Target, a type II toxin-antitoxin system RelE/ParE family toxin from Iodobacter (possibly one domain of it): MRLELTQQALSDMQSHAVQYQQQAPELTERFLAELMHGFKLIESIPTAFQLIDETRRRYVVRGFPFLLLYRVDMVNEVVYLLRVYHQRQSYH

Starting nanobody, numbered sequentially along the chain: QVQLQESGGGLVQPGGSLRLSCAASGSIFSDWAFGWYRQDPGKGRELVALIYNPQIPYYAGSVKGRFTISRDNAKNTVYLEMSSLKPEDTAVYYCNAADVSGGRRPPRFWGQGTQVTVSS

This is the structural model for those sequences.
């Protein structure tokens, strides 16, 4: 199924990775690699991860305290990645 | 087996533009991540940009807004369009490919590098 990032999700990814580059640069590449691993899983098995309401699901980024918030559009066969956020944020 | 060949480096004046190319030989890589890294002598490699699929790029803060990464999966080629070049962009630029499936440490492949020099 096709994965699309919203503009907010792209901005989230960029901001968190830049913050790692400034504060813990040794983690930046691993963070990005783990995000892309999650993107691949969501594309391949979009309904495998926890529903948080009727339409939205979340994936826990492996080894990092971040979540991917997404929804599946079964009619158009598209997964929309909505946010990349820290697990202590309001979407929990 | 994957081999990566960079091209398009050179000498350019500040404010100028260059286009780097990274041709991949071997299997099709539609589900791989590609990146550009750069390295000054005596320093470690710095991540410049990554691309997972054509719609999902990442840029280091120092190059965001000036550099554009793209990929052409039909040609197995990744590009870095560089504009508004500054002397601090001077480095050897390396292409990298990684299979982001399954494992915690996916295989990574590196090119030989191409020199970019920004000098007046």
């Amino acid at each position: 199924m096709r994965l699309e990032l919203t503009q907010q999700a792209l901005s989230d990814m960029q901001s968190h990775a830049v913050q790692y580059q400034q504060q813990a640069p040794e983690l930046t590449e691993r963070f990005l690699a783990e995000l892309m691993h999650g993107f691949k899983l969501i594309e391949s098995i979009p309904t495998a991860f926890q529903l948080i309401d009727e339409t939205r699901r979340r994936y826990v980024v492996r080894g990092f305290p971040f979540l991917l918030l997404y929804r599946v559009d079964m009619v158009n066969e598209v997964v929309y990645l909505l946010r990349v956020y820290h697990q202590r944020q309001s979407y929990h | 087996q994957v081999q990566l060949q960079e091209s398009g480096g050179g000498l350019v004046q500040p404010g100028g533009s260059l286009r780097l190319s990274c041709a991949a030989s071997g299997s099709i890589f539609s589900d791989w991540a590609f990146g550009w890294y750069r390295q000054d002598p005596g320093k470690g490699r710095e991540l410049v940009a990554l691309i997972y699929n054509p719609q999902i790029p990442y840029y280091a803060g120092s190059v965001k807004g000036r550099f554009t990464i793209s990929r052409d999966n039909a040609k197995n080629t990744v590009y870095l369009e560089m504009s508004s070049l500054k002397p601090e962009d001077t480095a050897v630029y390396y292409c990298n490919a990684a299979d982001v499936s399954g494992g915690r440490r996916p295989p990574r492949f590196w090119g030989q590098g191409t020199q970019v020099t920004v000098s007046s």

The site is mostly helical, spanning target L10 to V18 and T28 to E43, with strand residues L3 and L5 and loop residue R62. It mixes hydrophobic side chains (L32, M36, F39) with charged ones (E29, K40, E43). All structures and binding outcomes here are predictions, with no affinity measurements behind them. Each design is built on and compared with the incumbent, the best so far.

Problem: How does the starting nanobody respond to Y58Q in CDR2 with S101I in CDR3?

Solution: The design underperforms badly in silico. Binder Y58 originally packs against target Q14, A17 and L32, and S101 against K40, but the variant cannot be placed reliably. Losing the broad aromatic ring may matter, though neither substitution is tested alone.

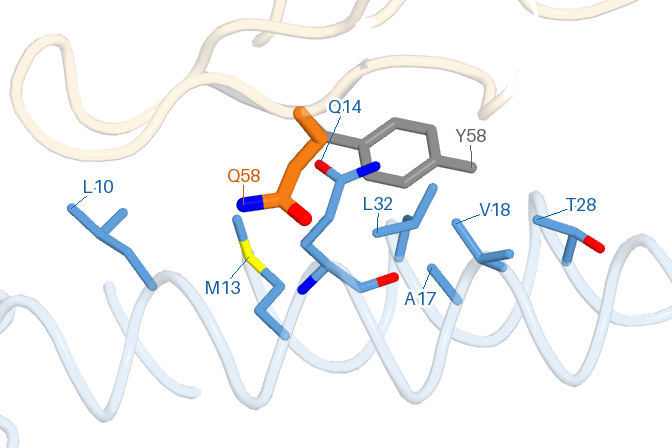
Y58Q laid onto the earlier pose near target Q14, A17 and L32, with the old side chain gray, the new one orange and target residues blue. Here and below, any dashes link polar atoms that lie close in one sampled model; the discussion ignores those that don't recur across predictions.

Problem: What does R104S in CDR3 do?

Solution: It is predicted to strengthen binding and becomes the incumbent. Binder R104 sits close to target R62, whereas serine makes no lasting contact. Relief of repulsion between positive charges is the likely benefit.

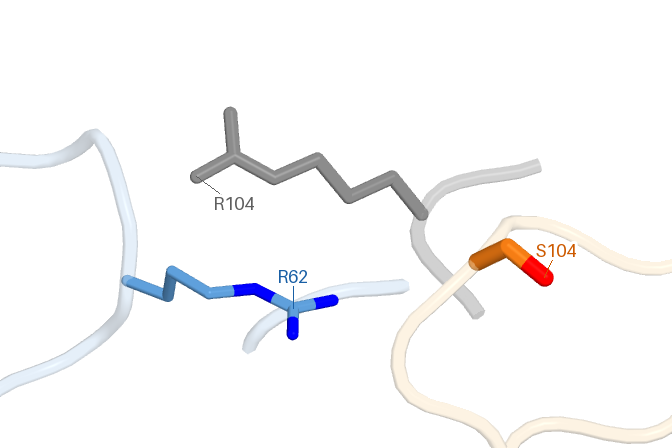
R104S beside target R62.

Problem: What follows from Y52F in CDR2 with G102T in CDR3?

Solution: Predicted binding weakens sharply. Binder Y52 lies against target M36, F39 and K40 and hydrogen-bonds to E43, while G102 only grazes H37 and R62. The variant has no dependable pose. Phenylalanine lacks the hydroxyl for that hydrogen bond, but threonine could also strain the loop.

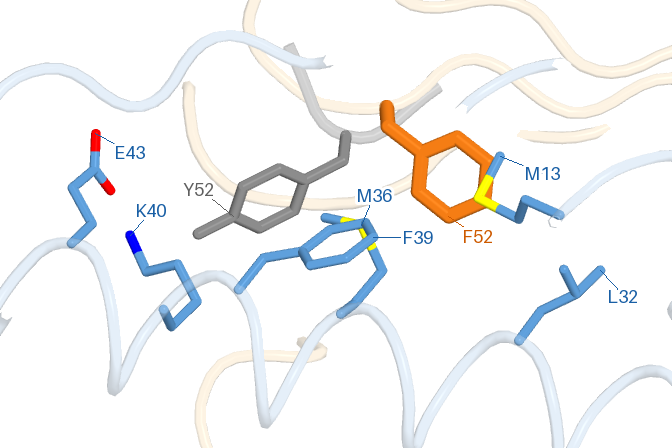
Y52F near target M36, F39, K40 and E43.

Problem: How does Y52I fare alone?

Solution: It underperforms by a wide margin in silico, and its placement is uncertain. Isoleucine is hydrophobic but offers neither a flat ring for target M36 and F39 nor a donor for E43, suggesting that hydrophobicity is not enough here.

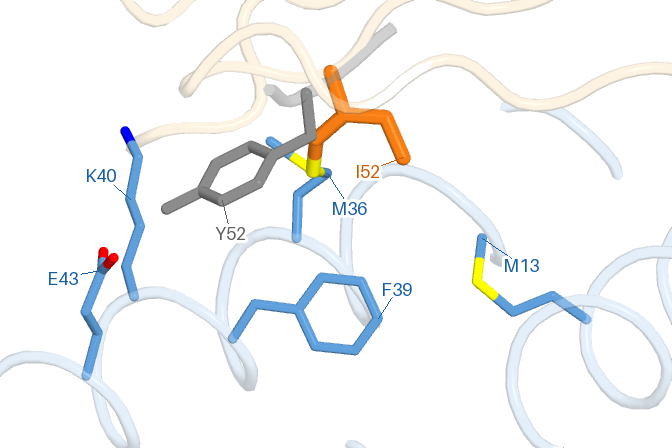
Y52I near target M36, F39 and E43.

Problem: What happens with L50F in CDR2 and R108G in CDR3?

Solution: The pair is predicted to weaken binding greatly. Binder L50 packs on target L32 and M36, but phenylalanine keeps only L32. Glycine gives up the salt bridge to target E29, which binder R105 takes over. Hydrogen bonds from binder Y52 to target E43 and from the V100 backbone to target H37 also disappear, hinting at a wider disturbance.

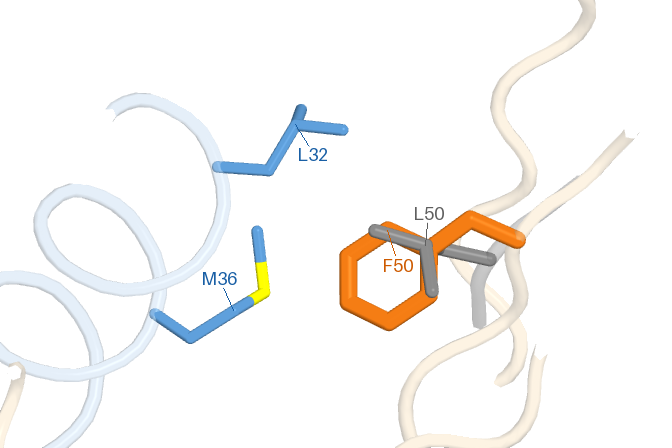
L50F beside target L32 and M36.

Problem: How do G102Y and R105E, both in CDR3, compare?

Solution: This design outperforms the incumbent in silico and replaces it. Like the glycine before it, binder Y102 only brushes target H37 and R62, and position 105 has no stable contact before or after. Binder R108 even loses its salt bridge to target E29, so the contacts do not explain the gain.

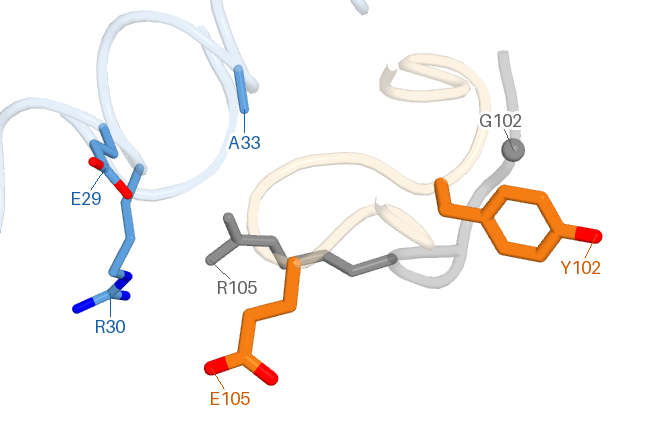
G102Y and R105E, with target E29, R30 and A33.

Problem: What comes of D31V in CDR1 with Y52W?

Solution: Predicted binding is much weaker, and no reliable pose emerges. Valine removes the negative charge of binder D31 beside target K40. Tryptophan puts a larger ring where tyrosine packs and hydrogen-bonds to target E43. Either could be responsible.

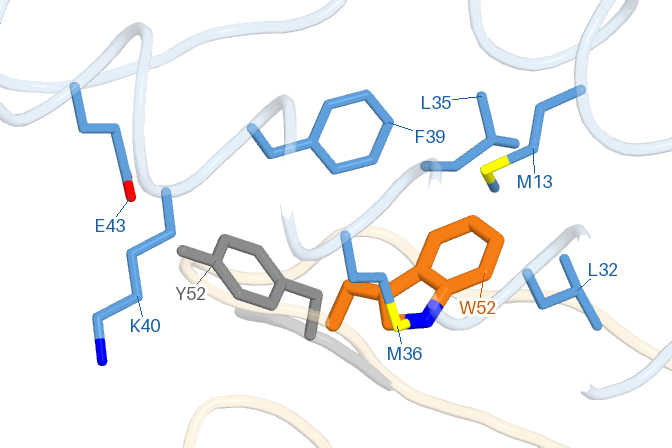
Y52W laid onto the earlier pose near target M36, F39, K40 and E43.

Problem: What is the effect of S101D with R108Y?

Solution: The design underperforms heavily in silico. Binder D101 keeps serine's packing on target K40 and adds a salt bridge to it, but loses the backbone hydrogen bond to H37. At binder position 108, a faint contact with target E29 vanishes. A new charge pair does not guarantee a better design.

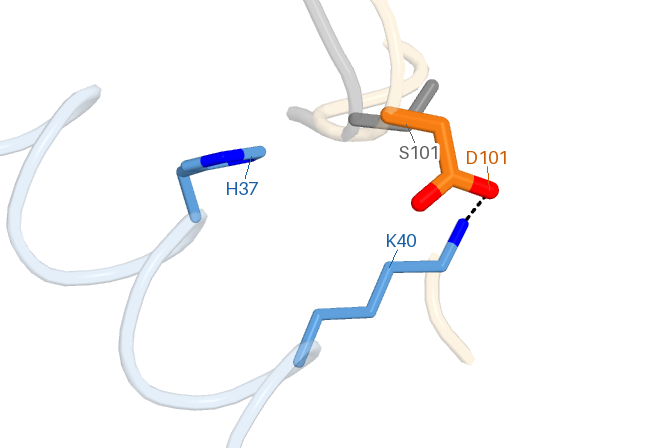
S101D beside target H37 and K40.

Problem: How does Y52W fare alongside S104P in CDR3?

Solution: Together they are predicted to weaken binding severely. Tryptophan still covers target M36, F39 and K40 but loses E43. In the incumbent, binder S104 packs on target R30 and E34 and makes a backbone hydrogen bond to E34; proline, which has no amide hydrogen, retains only the E34 packing. The salt bridge from binder D99 to target K40 and the S101 backbone bond to target H37 go too.

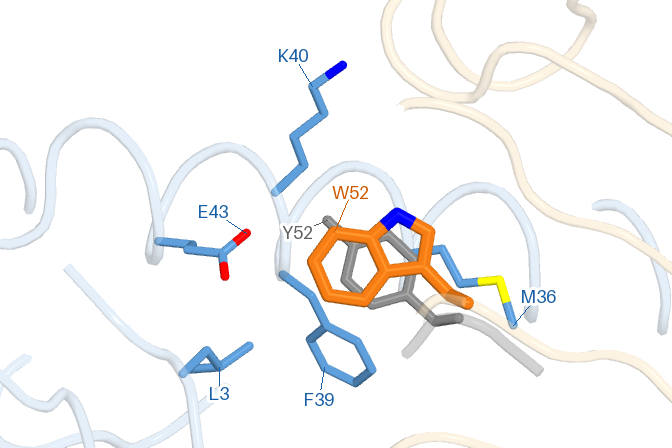
Y52W near target M36, F39, K40 and E43.

Problem: What about Y52N with S104H?

Solution: The pair underperforms markedly in silico and yields no trustworthy pose. Asparagine can hydrogen-bond but is probably too short to cover target M36 and F39 while reaching E43. Histidine also adds bulk where serine meets target R30 and E34.

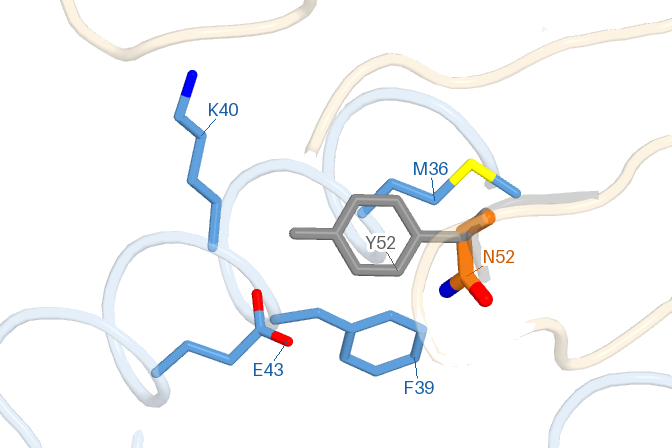
Y52N laid onto the earlier pose near target M36, F39 and E43.

Problem: What does P57I in CDR2 change?

Solution: It is predicted to weaken binding. Proline lightly touches target L10 and M13, while isoleucine makes a backbone hydrogen bond to Q14. Binder Q55, Y102 and R108 gain contacts with target L5, R62 and E29, respectively. However, binder Y58 and Y59 lose their hold on target Q14, and Y52 stops packing on target E43. Proline's rigidity may help position these tyrosines.

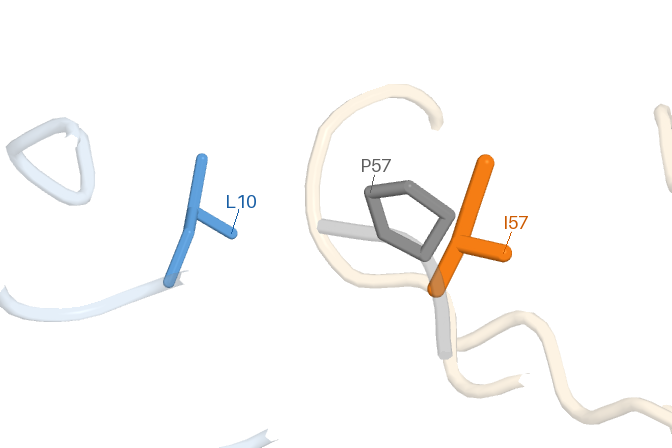
P57I near target L10.

Problem: How do the neighboring substitutions Y58H and Y59M perform?

Solution: They underperform by a large margin in silico. Histidine keeps target L32 and hydrogen-bonds to Q14, but gives up tyrosine's packing on Q14 and A17. Methionine loses the backbone bond to target Q14, and binder K64 also leaves that residue. The added polar contact apparently cannot make up for these losses.

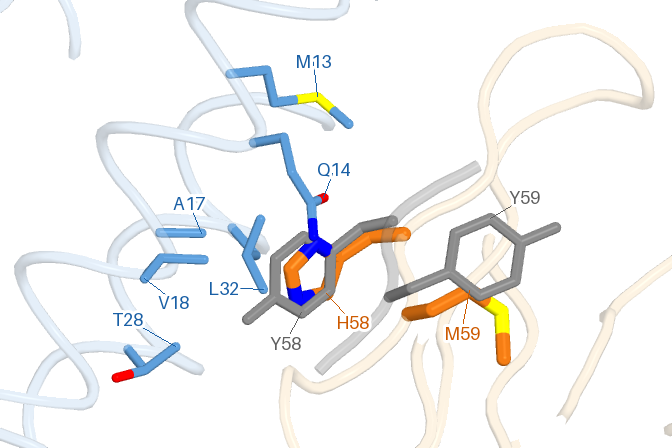
Y58H and Y59M near target Q14, A17 and L32.

Problem: What results from Y58T with R108Q?

Solution: Predicted binding weakens drastically, leaving the pose unresolved. Binder R108 only skims target E29, whereas Y58 spans target Q14, A17 and L32. The much smaller threonine is therefore the likelier cause, though it is not isolated.

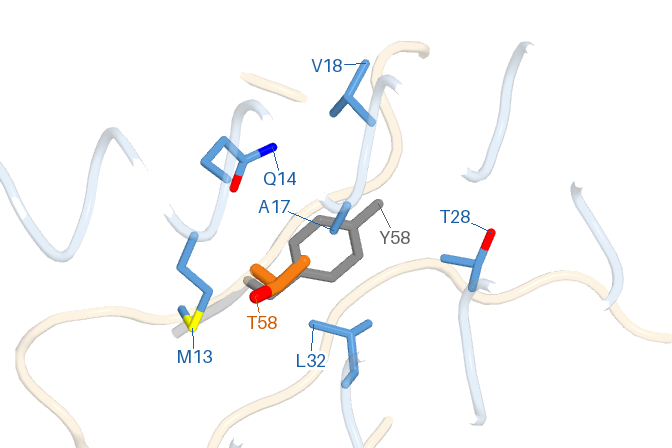
Y58T laid onto the earlier pose near target Q14, A17 and L32.

Problem: How does L50F fare with G103L in CDR3?

Solution: The design underperforms severely in silico, with no convincing placement. Binder G103 passes close to target A33, E34, H37 and R62, where leucine may not fit. Phenylalanine may likewise crowd the space that binder L50 fills against target L32 and M36.

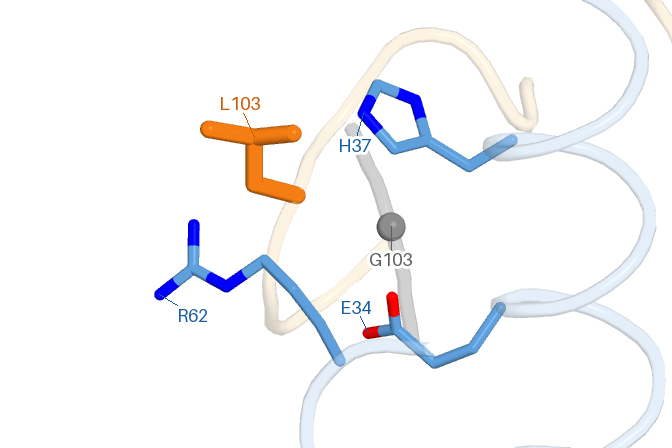
G103L near target E34, H37 and R62.

Problem: What happens when Y52K accompanies G103A?

Solution: Binding is predicted to weaken greatly, and the pose is again uncertain. Lysine could in principle pair with target E43, but it removes the ring and brings positive charge near target K40. Alanine may also restrict the glycine's backbone freedom.

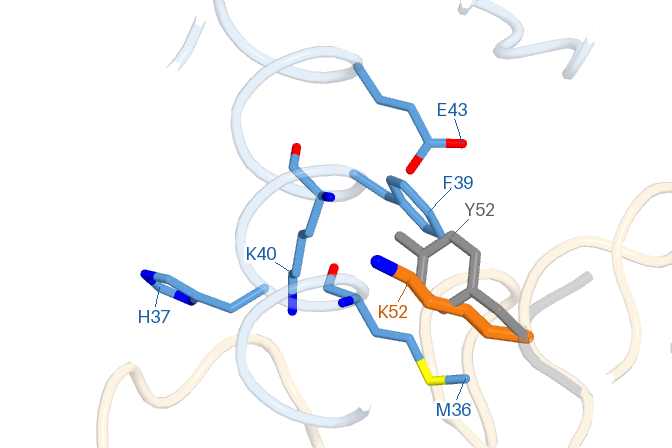
Y52K laid onto the earlier pose near target F39, K40 and E43.

Problem: What do N53S and Q55R in CDR2 do?

Solution: They outperform the incumbent in silico and are carried forward. Serine drops asparagine's faint contacts with target L3 and E43, while arginine, like glutamine, only grazes L10. Binder I56 loses its packing on target F39, and D99 its salt bridge to target K40. These contacts leave the improvement unexplained.

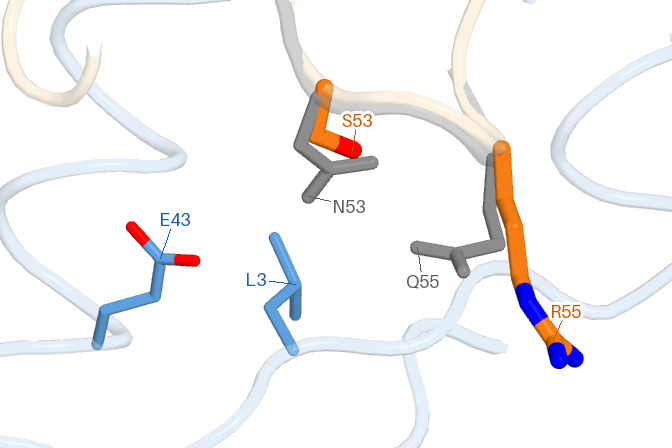
Q55R and N53S, with target L3 and E43.

The best design carries N53S, Q55R, G102Y, R104S and R105E, and far outperforms the starting nanobody in silico, with a confidently modelled interface: QVQLQESGGGLVQPGGSLRLSCAASGSIFSDWAFGWYRQDPGKGRELVALIYSPRIPYYAGSVKGRFTISRDNAKNTVYLEMSSLKPEDTAVYYCNAADVSYGSEPPRFWGQGTQVTVSS

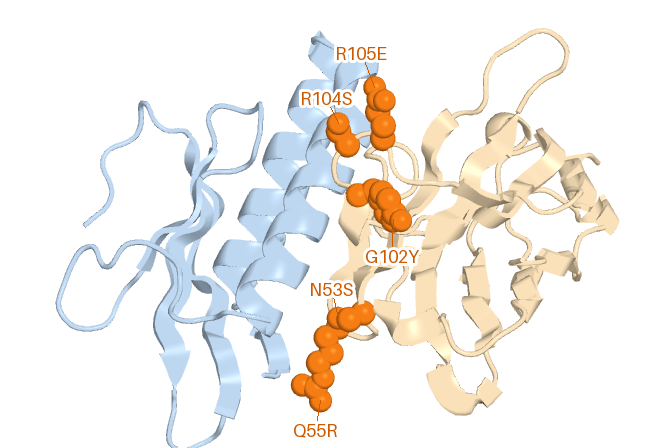
The final complex, with the target pale blue, the binder pale orange and side chains that differ from the start as orange spheres.

Against this target, the predictions favor a CDR2 built around tyrosines. Binder Y52 covers target M36, F39 and K40 while hydrogen-bonding to E43, and Y58 spans target Q14, A17 and L32. Every design replacing either fares much worse, although only Y52I is tested alone. Hydrophobic binder L50 and I56 meet target L32 and L5, and P57 appears to help keep the Y59 backbone bonded to target Q14.

Elsewhere, the favored design pairs acidic binder D31 with target K40 and packs A33 and V100 on target M36. In CDR3, the backbones of V100 and S101 bond to target H37, and a small polar S104 bonds to target E34. The predictions argue against arginine at binder position 104, near target R62, and, less directly, against added bulk at 50 or 103. They also discourage trading established packing and backbone hydrogen bonds for a new polar contact.